# Exploring a nanobody interface with the RhuM protein

The target was the RhuM protein.

Target sequence: MKRDIIIIEDKAVSVTGNDLWMTATEIAGLFHTTVPAVNAAIRAVRKSDVLNDYEVCRYMQLENGLYADVYALEIIIPVAFRLNTYNTHLFRTWLVGKALAKEKRQAYVMFIQNGKSGYC

Starting nanobody, numbered sequentially along the chain: QVQLVETGGGLVQPGGSLRLSCTASGFDFDDYYMNWVRQAPGKGLEWLSSISPIFGHTLYADSVKGRFTISRDNAKNTLYLQMNSLQPDDTAVYFCAKALYYDFDYAFDYWGQGTQVTVSS

All structures and shifts in binding described here were predicted by a computational model, not measured.

## 1. S52->N/H57->G/Y102->M

The first candidate combined S52->N/H57->G/Y102->M and was predicted to bind far worse than the starting nanobody. Originally, the binder's S52 and H57 in CDR2 both hydrogen-bonded to target D69, H57 also lay against target C57, R58 and Y59, and Y102 in CDR3 covered target V35 and P36. The model could not place the new sequence reliably, and no single change can be blamed.

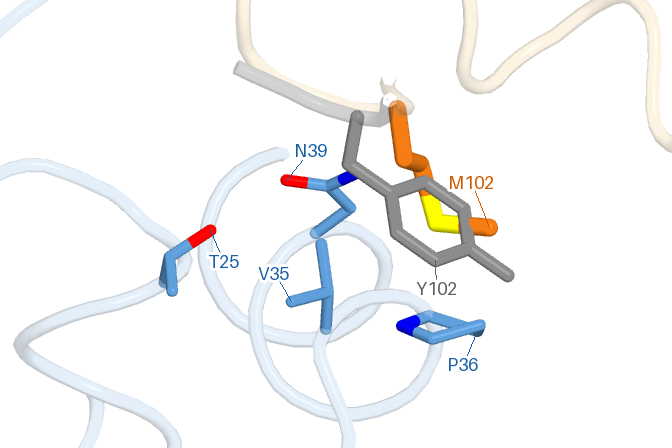
Y102->M near target T25, V35, P36 and N39, with the old side chain gray, the new one orange and target residues blue. Each close-up shows one of several predicted models, with close polar atoms joined by dashes; the description keeps to bonds found in a majority of the models.

## 2. S52->D

S52->D alone gave a far poorer predicted binder. The serine had hydrogen-bonded to target D69, and an aspartate would put a second negative charge beside that carboxylate. Repulsion is a plausible cause, though there was no trustworthy structure to inspect.

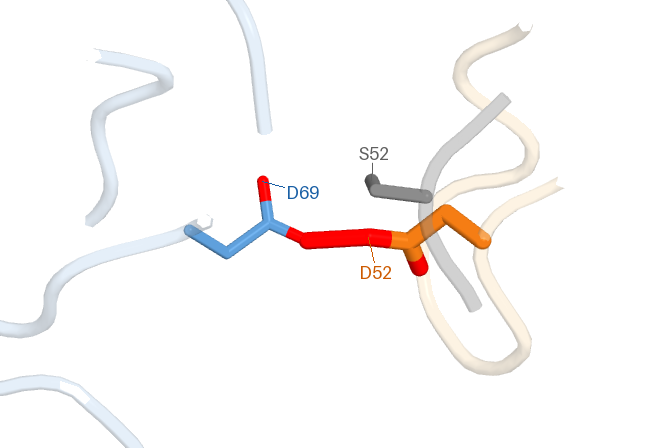
S52->D beside target D69.

## 3. D30->E

In CDR1, D30->E left predicted binding about the same. The aspartate had met target R43 through a backbone hydrogen bond, whereas the longer glutamate rested against that arginine and formed a salt bridge. The trade was apparently even, and the starting design stayed.

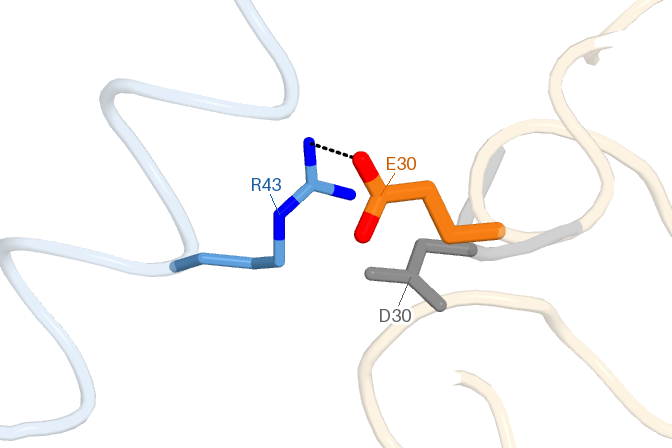
D30->E beside target R43.

## 4. F55->D

With F55->D in CDR2, the nanobody was much less likely to bind, by the model. The phenylalanine ring had nestled among target R46, D53, V56, C57 and Y71. No convincing arrangement emerged for the variant, probably because a small, charged group would fill that space poorly and sit near the target's acidic D53.

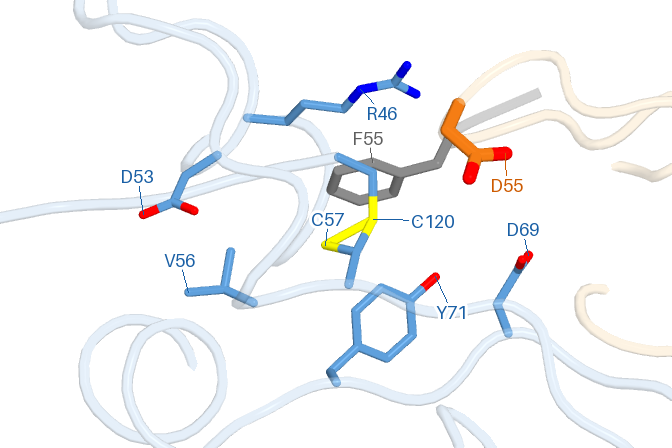
F55->D among target R46, D53, V56, C57 and Y71.

## 5. D103->I

The CDR3 change D103->I made no clear difference to predicted binding and was not kept. Hydrogen bonds to target T23 and T25 gave way to nonpolar contact with target L66. The binder's D105 also reached that leucine, while its F104 and Y106 lost their hold on it, so gains and losses may have cancelled.

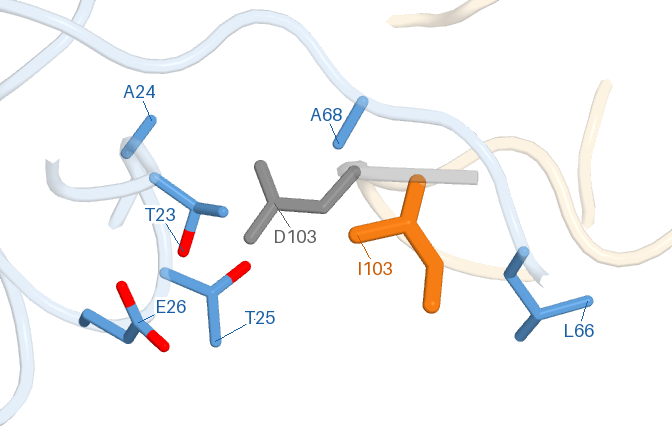
D103->I with target T23, T25 and L66.

## 6. Y33->D

Y33->D, in CDR1, was predicted to destabilize the complex. The tyrosine had leaned on target Y59 and hydrogen-bonded to the backbone of target D69. Aspartate only grazed target Y59, which suggests it was too short for either job.

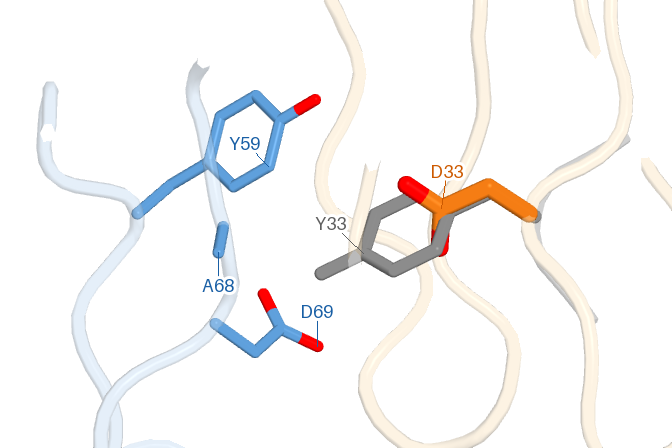
Y33->D with target Y59, A68 and D69.

## 7. S52->T

S52->T produced a better predicted binder and became the best design so far. Threonine preserved the hydrogen bond to target D69 and added packing against target Y59 and D69, while the binder's Y33 picked up target A68. The extra methyl group probably filled a little spare room without disturbing the hydroxyl.

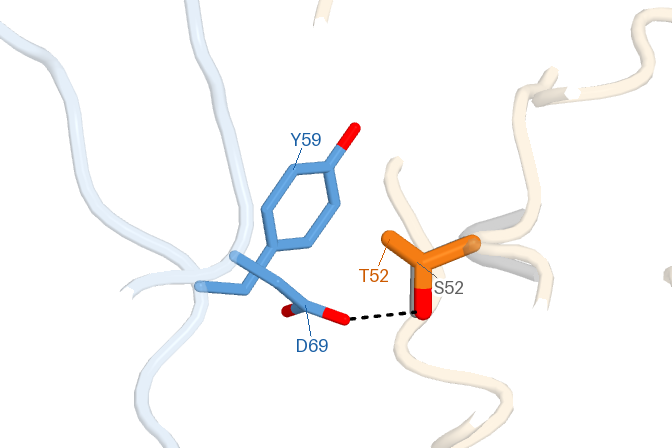
S52->T with target Y59 and D69.

## 8. Y102->F

Added to the T52 design, Y102->F was predicted to bind worse. Without its hydroxyl, the ring still met target P36 but lost V35 on the same helix. The binder's D31 also let go of target P36 and N39, and its H57 stopped hydrogen-bonding to target D69. New packing around CDR2 apparently did not compensate.

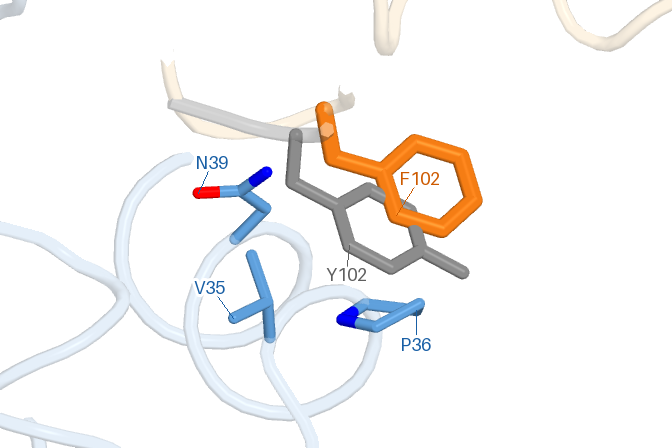
Y102->F near target V35, P36 and N39.

## 9. A107->P

A107->P in CDR3 was predicted to stabilize the complex and was carried forward with T52. Neither alanine nor proline made lasting contact with the target, so direct contacts do not explain the gain. Proline restricts the backbone and may have favored a useful loop shape. Elsewhere, binder S50 gained a hydrogen bond to target Y59, binder F104 reached target N64, and binder H57 exchanged its bond to target D69 for contact with target Y54.

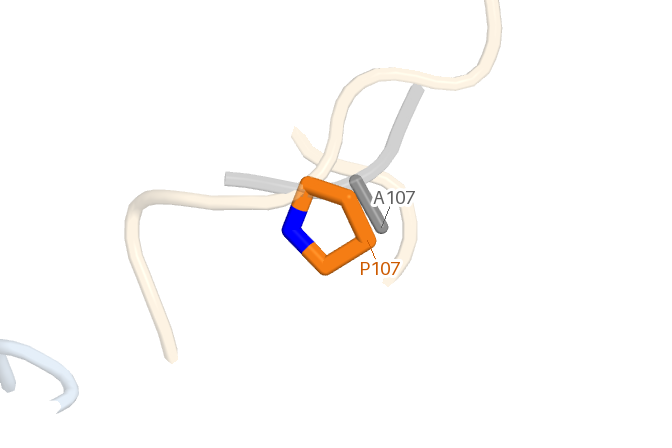
A107->P, with no target residue near enough to be drawn.

## 10. I54->W/T58->Y/F104->L

The combination I54->W/T58->Y/F104->L was predicted to bind far worse than the best design so far. In CDR2, I54 had fitted against target N39, I42 and R43, while T58 only brushed target Y59. In CDR3, F104 had covered target L62, N64, L66 and A68. Tryptophan may have been too bulky beside the target's helix, but with simultaneous changes and no dependable structure, the cause stayed open.

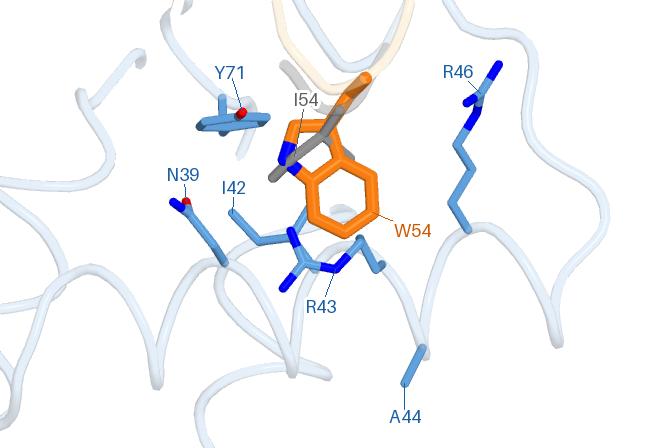
I54->W laid onto the earlier design's pose, near target N39, I42, R43 and R46.

## 11. D31->S/D103->T/Y106->I

D31->S/D103->T/Y106->I yielded a poorer predicted binder. The nanobody shifted on the target, and its S31 made a hydrogen bond to target R43 where aspartate had made a salt bridge. Binder residue 103 moved from target T25 to target Y59 and Y67, and residue 106 lost its faint touch on target L66. The effects of the individual changes could not be separated.

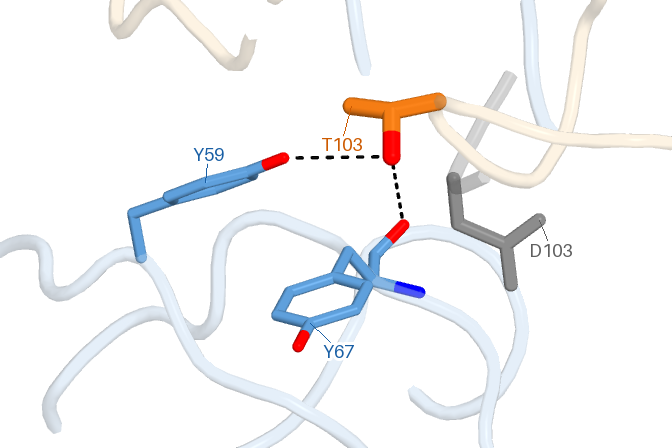
D103->T near target Y59 and Y67, with the old binder laid onto the new pose.

## 12. Y33->R

By the model, Y33->R made binding less likely. Arginine stayed against target Y59 and formed a salt bridge with target D69, but gave up target A68 and the tyrosine's bond to the target backbone. The binder's T52 also lost its hydrogen bond to target D69, so the new charge pair may have displaced a more useful interaction.

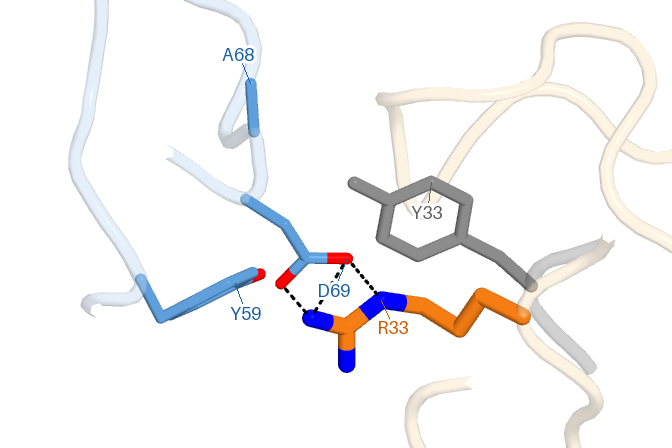
Y33->R with target Y59, A68 and D69.

## 13. D30->E

D30->E, now tried alongside T52 and P107, was predicted to bind about equally well and was not adopted. Here the aspartate already had both a backbone hydrogen bond and a salt bridge to target R43. Glutamate kept the former and swapped the latter for packing.

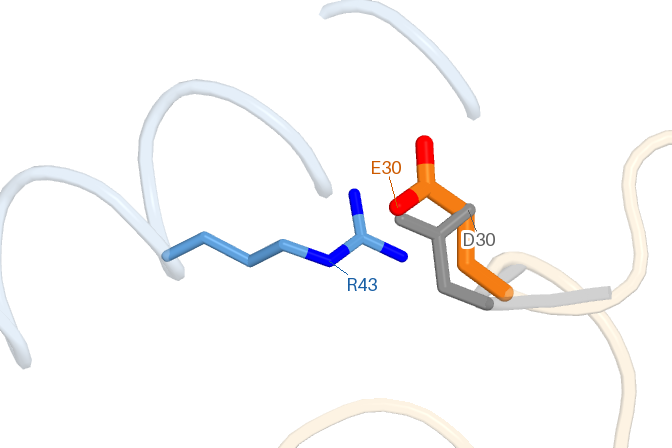
D30->E next to target R43.

## 14. H57->Q

H57->Q in CDR2 was predicted to destabilize the complex. Histidine had lain against target Y54, C57 and Y59. Glutamine kept only the packing on target Y59, although it hydrogen-bonded to the backbone of target C57. A flat ring seems to suit this surface better than a flexible amide.

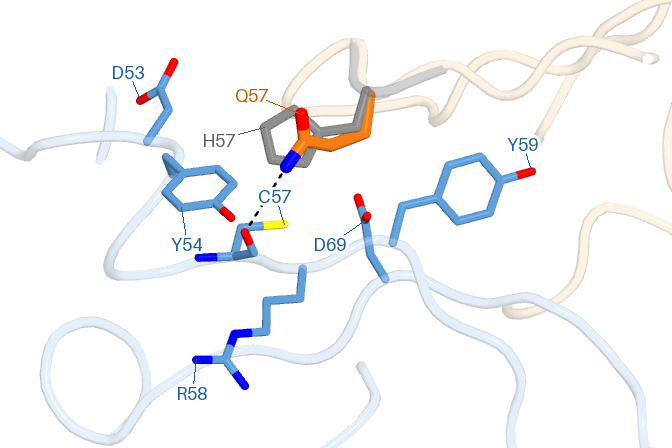
H57->Q near target Y54, C57, R58 and Y59.

## 15. F104->Y

F104->Y was neither a better nor a poorer predicted binder, so phenylalanine stayed. The ring still rested on target L62, L66 and A68, and packing on target N64 became a hydrogen bond. Such a bond may gain little when both partners could otherwise bond to water.

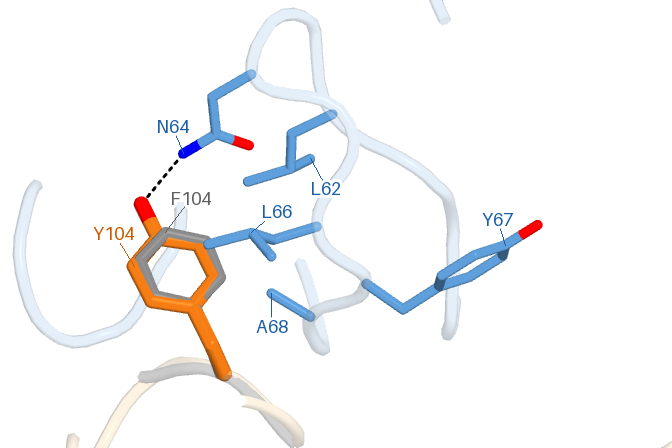
F104->Y among target L62, N64, L66 and A68.

## 16. D30->E/F104->Y/D105->A

Together, D30->E/F104->Y/D105->A gave a better predicted binder, which became the best design so far. Binder E30 held target R43 by a salt bridge, packing and a backbone hydrogen bond, and binder Y104 hydrogen-bonded to target N64. In CDR3, A105 gave up the aspartate's contacts with target Y59 and Y67, while binder H57 regained its bond to target D69.

The first two changes had each been neutral, which points to D105->A or to a joint effect, but the alanine was never tested alone.

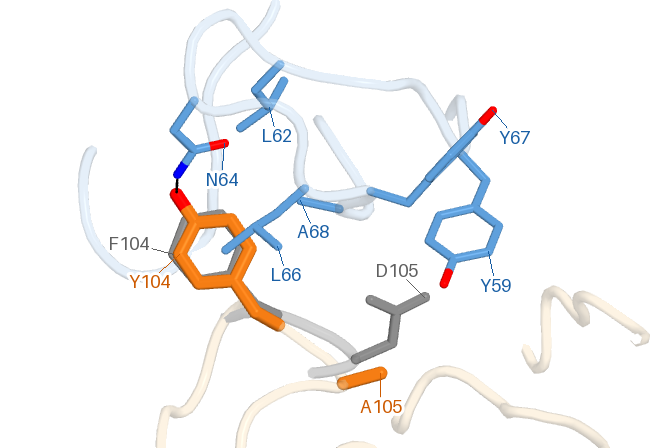
F104->Y/D105->A near target Y59, L62, N64, L66 and Y67.

## 17. T52->S

The reversal T52->S was predicted to bind worse, and threonine stayed. Serine kept the hydrogen bond to target D69 but no longer packed against target Y59 or D69, and binder L59 lost target Y67. Although other contacts appeared elsewhere, the result supported the idea that the methyl group mattered.

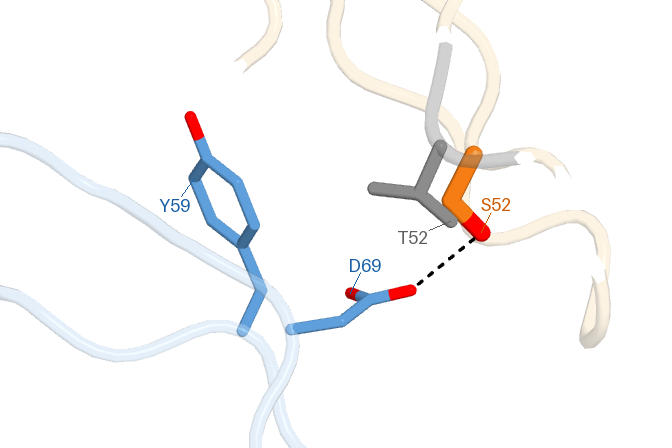
T52->S with target Y59 and D69.

## 18. E30->D

Restoring aspartate with E30->D left predicted binding essentially unchanged, and glutamate was retained. Only the backbone hydrogen bond to target R43 survived, suggesting that the salt bridge and packing at this position contributed little.

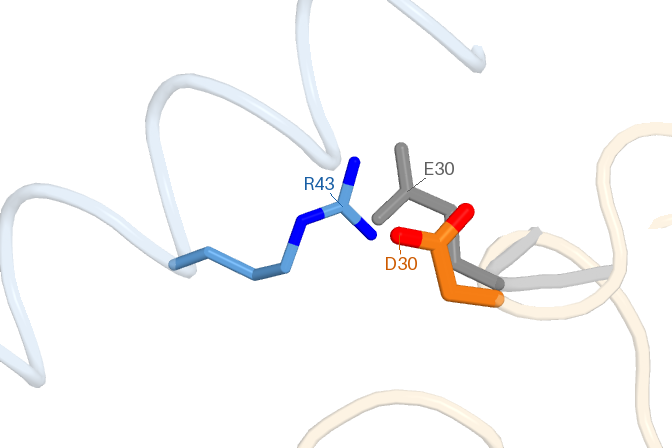
E30->D beside target R43.

## What the predictions favor

The best design overall was candidate 16, carrying D30->E/S52->T/F104->Y/D105->A/A107->P. It was predicted to bind far better than the starting nanobody, with a confidently modelled interface.

Final sequence: QVQLVETGGGLVQPGGSLRLSCTASGFDFEDYYMNWVRQAPGKGLEWLSSITPIFGHTLYADSVKGRFTISRDNAKNTLYLQMNSLQPDDTAVYFCAKALYYDYAYPFDYWGQGTQVTVSS

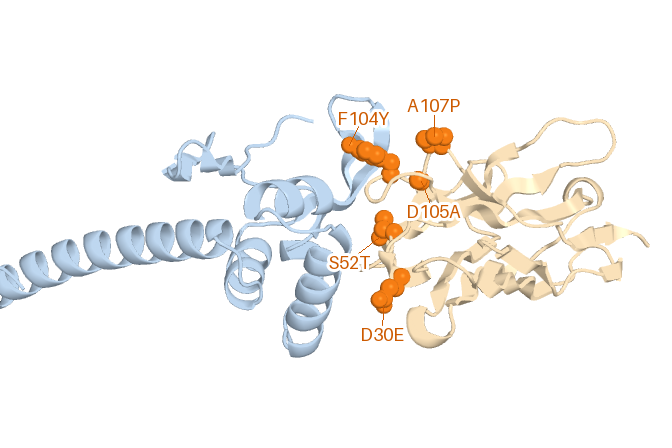
The final complex, with the target pale blue, the binder pale orange and side chains that differ from the start as orange spheres.

Against RhuM, the predictions favor a closely fitted CDR2. Position 52 does best with threonine, which offers target D69 a hydroxyl and adds nonpolar contact. Around it, the binder's I54 lies along a target helix, its aromatic F55 sits by target V56 and Y71, and its H57 ring covers a target strand. Tyrosine is preferred at binder position 33, against target Y59, and at 102, against target V35 and P36.

In CDR3, either phenylalanine or tyrosine at 104 suits the patch around target L62 and L66. Proline is favored at 107, and alanine at 105 is supported only in combination. Binder position 30 accepts either acidic residue, and 103 tolerates isoleucine.

The predictions argue against aspartate at binder positions 33, 52 and 55, arginine at 33, glutamine at 57 and phenylalanine at 102. They also caution against trading a well-seated ring for a new salt bridge or hydrogen bond.